The target is the autoproteolytic subunit of translesion error-prone DNA polymerase V from Sphingobacteriales, possibly a single domain of it.

Target sequence: MKEITLYKRGTAHTLIPLYAEAIHAGFESPAADYEEARIDLNDYVSKYPAATFFARVTGECMTGSGIYPNDLLVVDKSLTPQQGDIVVGIIDNEFILRSYFKQGNKEYLMPDNNYFKPIERSEVSHFEIWGVVPHSVLDQRRRNGARINRFEQALRR

Starting minibinder: SNKLMFELFRLLQKLKEEAVANGYTVEEGKEILRKAYKEHMEKYGDKMSDELKRQIEAMVDIELGHLEWMIEERDSQ

All structures and binding effects described here are computed, not measured.

The first round swaps M5L in the binder's first helix, and predicted affinity is essentially unchanged. Leucine rests against target F95 as methionine did, so either hydrophobic side chain seems adequate. The starting design remains the baseline.

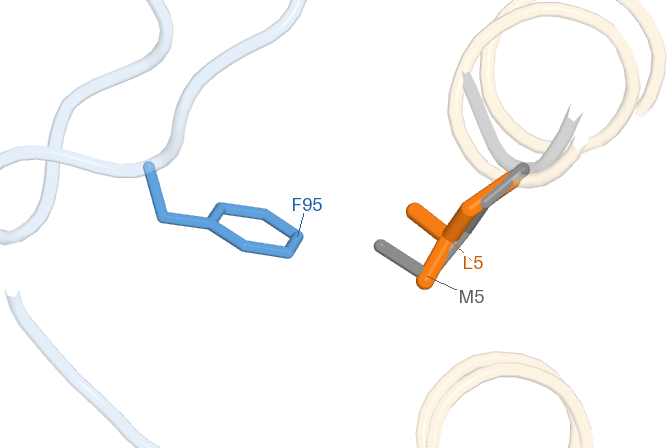
M5L beside target F95, with the old side chain in gray, the new one in orange and target residues in blue. The close-ups each come from a single predicted structure, whose polar contacts are dashed; a bond that most other predictions lack is treated as absent in the text.

E63K, in the third helix, is strongly disfavored by the calculation. The glutamate forms a salt bridge with target K77 and both packs against and hydrogen-bonds to target W130. With lysine, no reliable pose emerges, plausibly because a positive charge now faces K77.

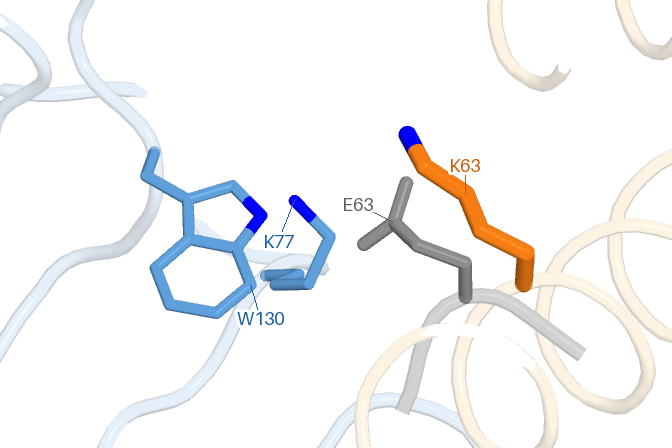
E63K with target K77 and W130.

N2R/G65Q/H66D gives a predicted loss. Binder R2 pairs with target E94 but lies near the like-charged target K2, and Q65 packs on target A50. D66 gains a salt bridge to target K77 while losing the histidine's backbone hydrogen bond to A50. Binder I62, E63 and E68 also lose packing, and no single swap can be blamed.

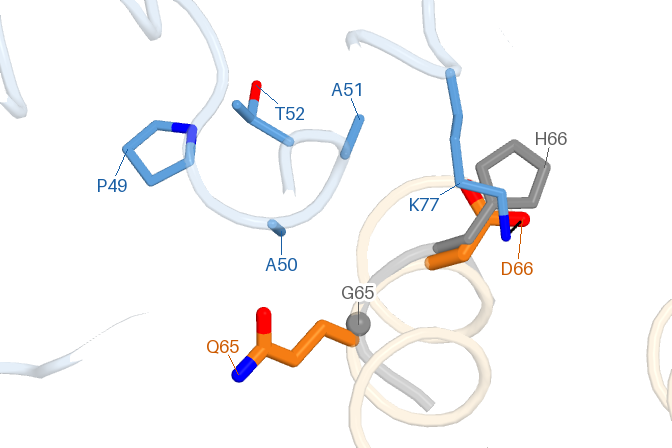
H66D and G65Q with target A50, A51 and K77.

F6Y is expected to hurt. The first-helix phenylalanine lies against target I90, N93, E94 and F95; tyrosine keeps I90 and N93 but trades the others for H126. Accommodating the added hydroxyl may draw the ring away from hydrophobic F95.

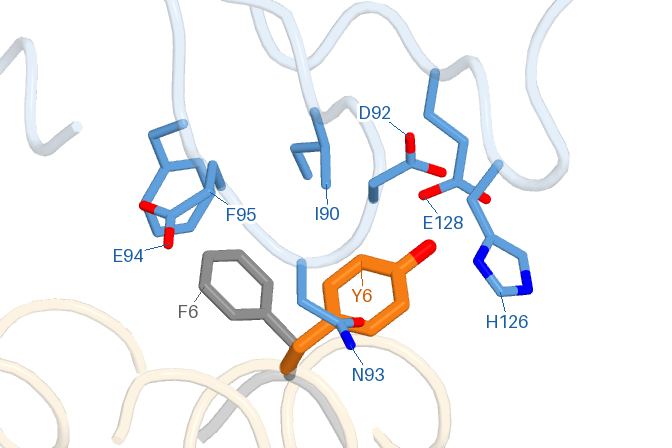
F6Y among target I90, N93, E94, F95 and H126.

With Q55K, predicted affinity increases, and this design becomes the baseline. The third-helix glutamine packed on target L6 and hydrogen-bonded to its backbone. In a shifted pose, lysine instead bonds to the backbone of target N93, forms a salt bridge with E94 and packs on F95. The binder's N-terminus gains contacts with target N93 and H126, while binder F6 leaves N93, E94 and F95. Both the charge pair and the rearrangement may contribute.

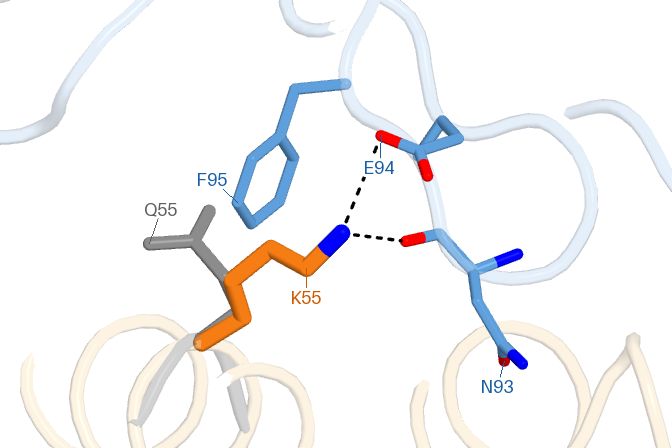
Q55K with target N93, E94 and F95, the old binder laid onto the new pose.

E63M is expected to make a weaker binder. Methionine only grazes target W130, giving up the hydrogen bond to it and the salt bridge to target K77, and binder H66 loses its hydrogen bonds to the target backbone. New packing by binder M59 and I62 apparently cannot replace these polar interactions.

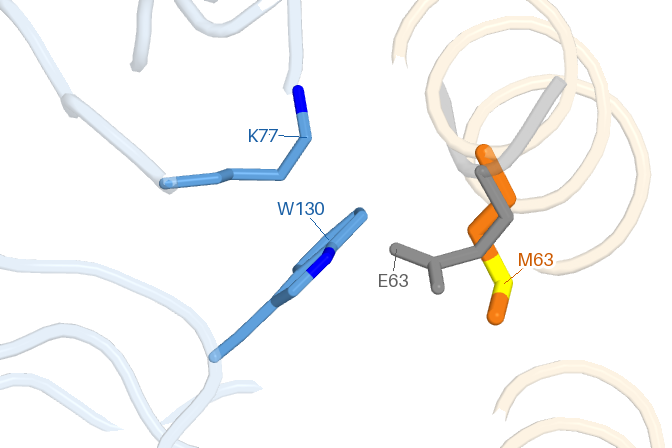
E63M with target K77 and W130.

N2K makes no appreciable difference to the prediction, and the baseline stays. Both residues hydrogen-bond to target N93 through the binder's backbone, which probably explains why the side chain matters little here.

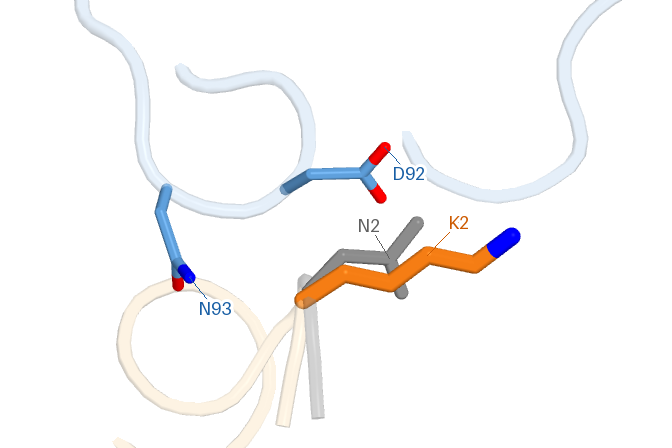
N2K near target D92 and N93.

L4A/L52F/E63R brings a large predicted loss, with no dependable placement of the binder. In the baseline, binder L4 and L52 contact target N93, while E63 engages target K77 and W130. The charge reversal is a natural suspect after E63K, but it is not isolated here.

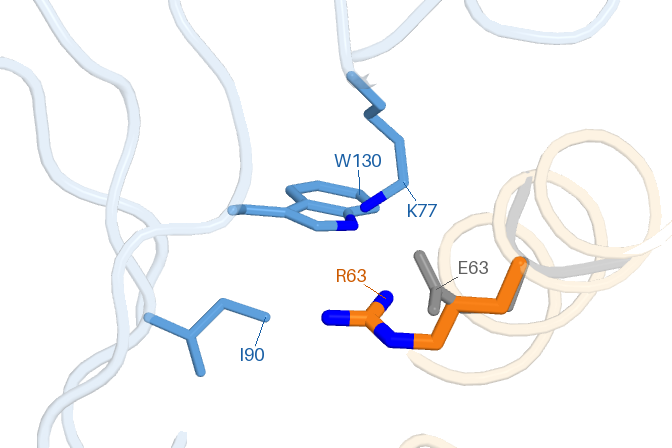
E63R near target K77 and W130, the variant laid onto the earlier design's pose.

The calculation also strongly disfavors N2D/K3Q/E63Q and cannot settle on a pose. The swaps put an acid beside target N93, replace the lysine lying on target H126, and remove the negative charge facing target K77. The result fits a need for that charge, although the N-terminal swaps may share responsibility.

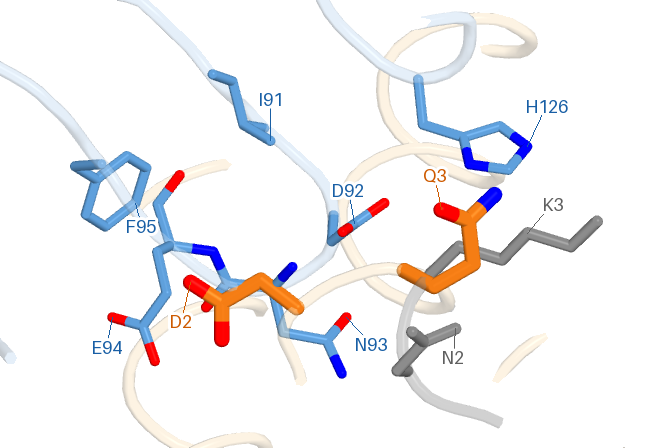
K3Q and N2D near target D92, N93 and H126, the variant laid onto the earlier design's pose.

K3Y is favored by the calculation and joins Q55K in the baseline. In the binder's N-terminal loop, lysine packed only on target H126, whereas tyrosine covers D92 as well. The broad ring probably fits these target loops better, outweighing the hydrogen bonds lost at binder S1 and H66.

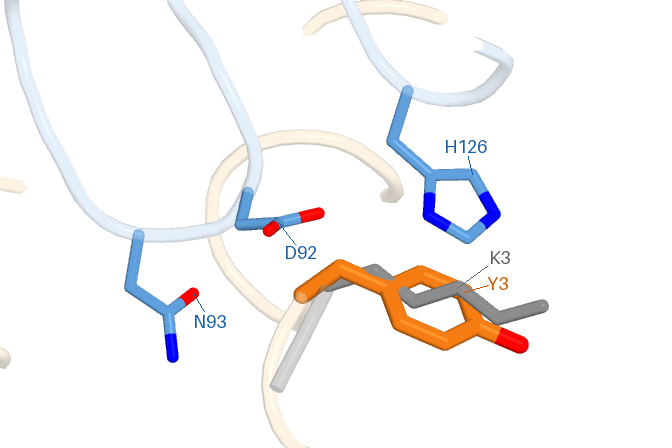
K3Y with target D92, N93 and H126.

For Y3E/F6E/K55F, predicted affinity decreases sharply and the pose becomes uncertain. Binder Y3 packed on target D92 and H126, and binder F6 by now lay against D92, H126, F127 and E128. Glutamates remove both rings and bring negative charge to an already acidic patch, while F55 cannot form a salt bridge with target E94. Any of these changes could be costly.

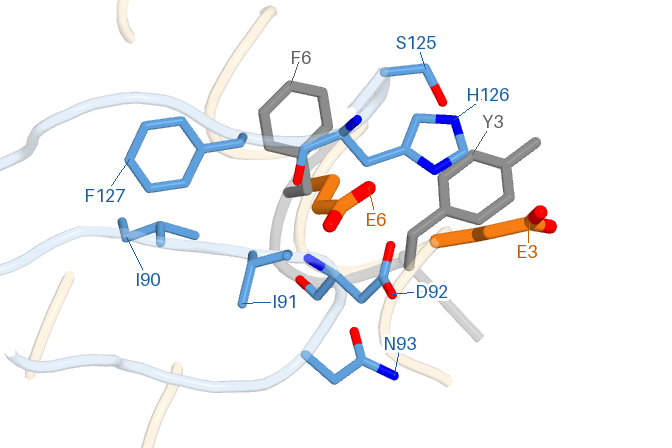
F6E and Y3E near target D92, H126 and F127, the variant laid onto the earlier design's pose.

N2Q/Q13Y/E73D is expected to hurt considerably. Binder position 2 loses its backbone hydrogen bond to target N93, and positions 13 and 73, previously just brushing target E128 and Y48, make no lasting contact. Binder Y3 and L4 also let go of the target, and F6 moves toward target I90, N93 and E94. A loosened N-terminus may explain the loss, though the swap responsible is unknown.

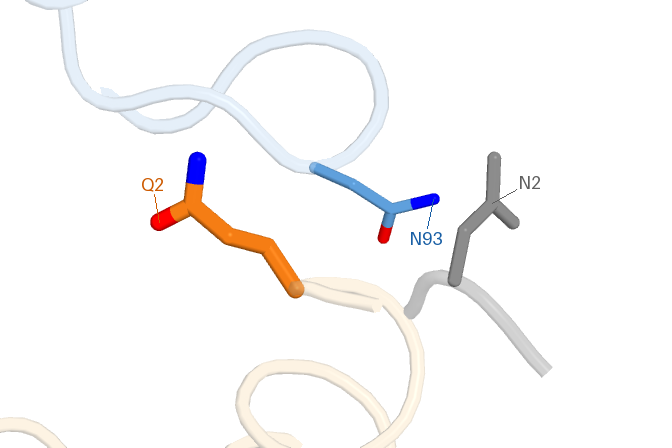
N2Q beside target N93, the old binder laid onto the new pose.

W69E produces a large predicted loss. Toward the end of the third helix, tryptophan spans target Y48, A50, A51 and S78; with glutamate, no credible pose is found. A smaller, charged side chain presumably cannot cover this largely nonpolar patch.

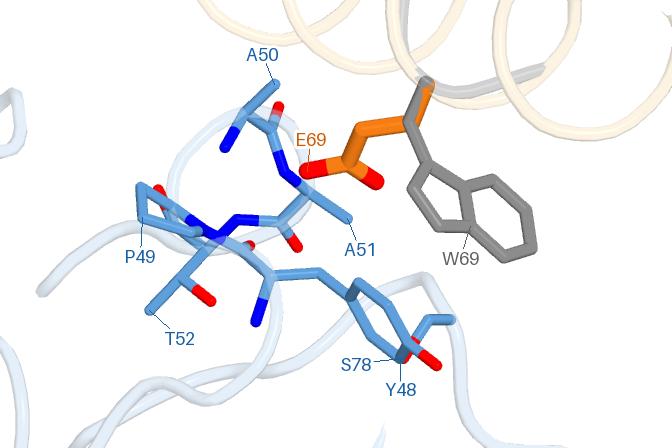
W69E near target Y48, A50, A51 and S78, the variant laid onto the earlier design's pose.

M5A is expected to yield a much weaker binder. In the baseline pose, methionine packs on target N93, E94 and F95. Alanine keeps the backbone hydrogen bond and packing at N93 but no longer reaches the other two. Since leucine was tolerated earlier, hydrophobic bulk seems to be what counts.

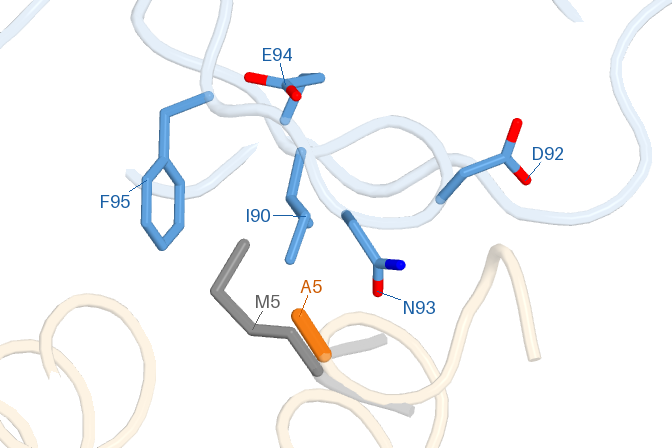
M5A with target N93, E94 and F95.

F9H leaves predicted affinity about level and is not carried forward. Histidine preserves the first-helix phenylalanine's packing on target I90, E128 and W130 and adds a hydrogen bond to E128. That bond may be offset by lower hydrophobicity or by contacts lost at binder R10, E51 and M59.

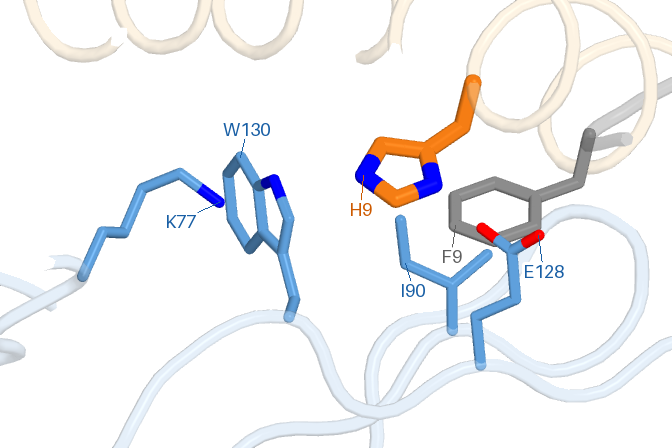
F9H with target I90, E128 and W130.

F9R is heavily disfavored by the calculation. Arginine still packs on target I90 and W130 and forms a salt bridge with E128, but the pose shifts and binder N2 and Y3 lose their hold on target D92, N93 and H126. Taken with F9H, this suggests that a compact ring maintains the fit better than a long, charged chain.

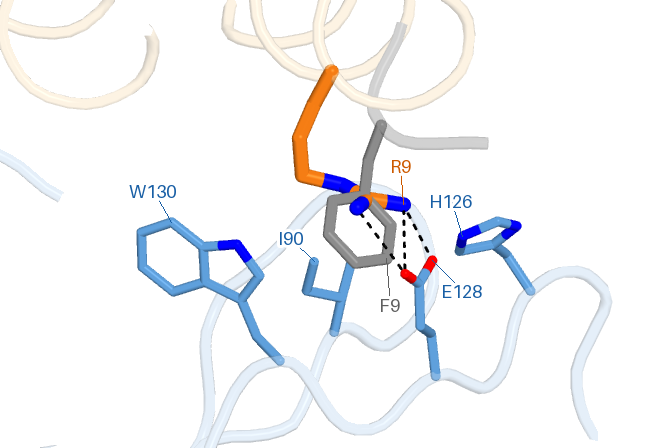
F9R with target I90, E128 and W130.

L52F, in the third helix, is neutral in the calculation, so leucine stays. Either residue packs on target N93, and the larger ring finds no additional partner.

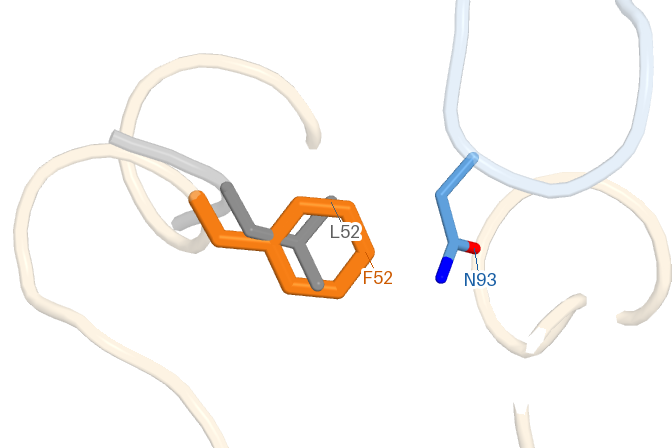
L52F beside target N93.

K55R brings neither a predicted gain nor a loss, and lysine is retained. Arginine reproduces the hydrogen bond to the target N93 backbone, the salt bridge to E94 and the packing on F95, suggesting that either long basic side chain serves.

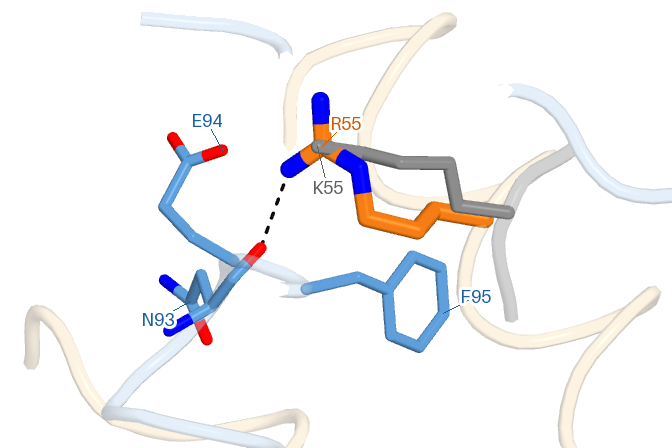
K55R with target N93, E94 and F95.

M5L/N22K/W69Y gives a predicted gain and becomes the baseline. Binder L5 keeps methionine's contacts and adds target I90, which binder M59 ceases to touch. Y69 covers target Y48, A50, A51 and S78 as tryptophan did, and position 22 has no persistent target contact before or after. Packing at L5 might help, but M5L alone was neutral in the starting design, and the credit cannot be assigned.

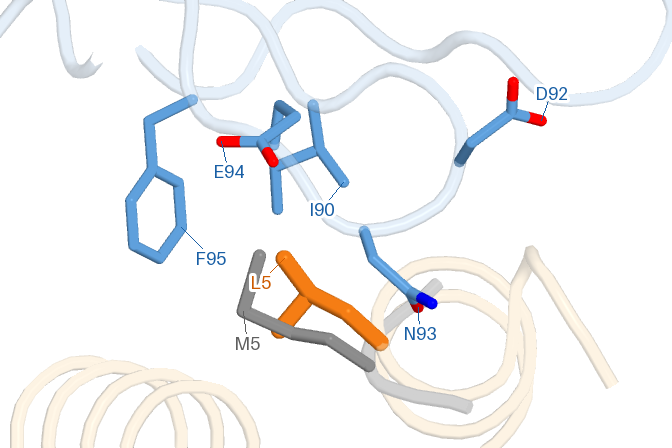
M5L with target I90, N93, E94 and F95.

The best design overall therefore carries K3Y/M5L/N22K/Q55K/W69Y. It is expected to be a much stronger binder than the start, and its interface is modelled with confidence.

Final sequence: SNYLLFELFRLLQKLKEEAVAKGYTVEEGKEILRKAYKEHMEKYGDKMSDELKRKIEAMVDIELGHLEYMIEERDSQ

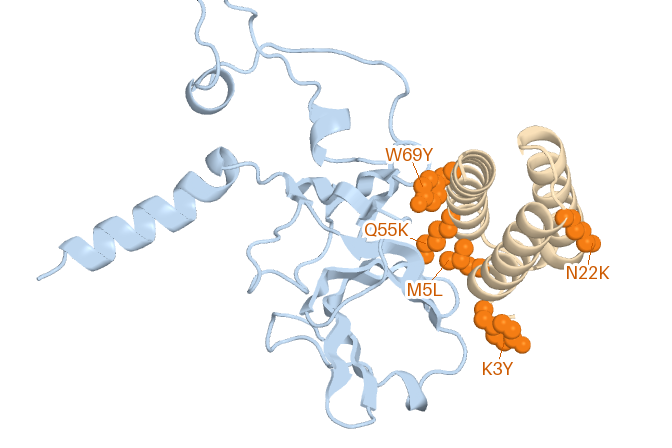
The final complex, with the target in pale blue, the binder in pale orange and side chains that differ from the start as orange spheres.

Around target residues 90 to 95 and 126 to 130, the predictions favor close packing by the binder's N-terminus and first helix: tyrosine at position 3, leucine or methionine at 5, phenylalanine at 6, and phenylalanine or histidine at 9. Backbone hydrogen bonds from this segment to target D92 and N93 accompany the packing. From the third helix, they favor lysine or arginine at 55 against target E94, glutamate at 63 against target K77 and W130, and a large aromatic residue at 69 over target Y48, A50, A51 and S78. Between these, binder A58, M59 and I62 cover target L6, F53 and W130, though they were never varied, and H66 hydrogen-bonds to the backbone of target A50.

The calculations argue against removing or reversing the charge at binder position 63, shrinking 5 to alanine, and placing arginine at 9 or glutamate at 69. Tyrosine at 6 is also disfavored, at least in the starting pose. A new salt bridge is not enough in itself: the predictions favor designs that pair charges while keeping the surrounding packing and backbone hydrogen bonds.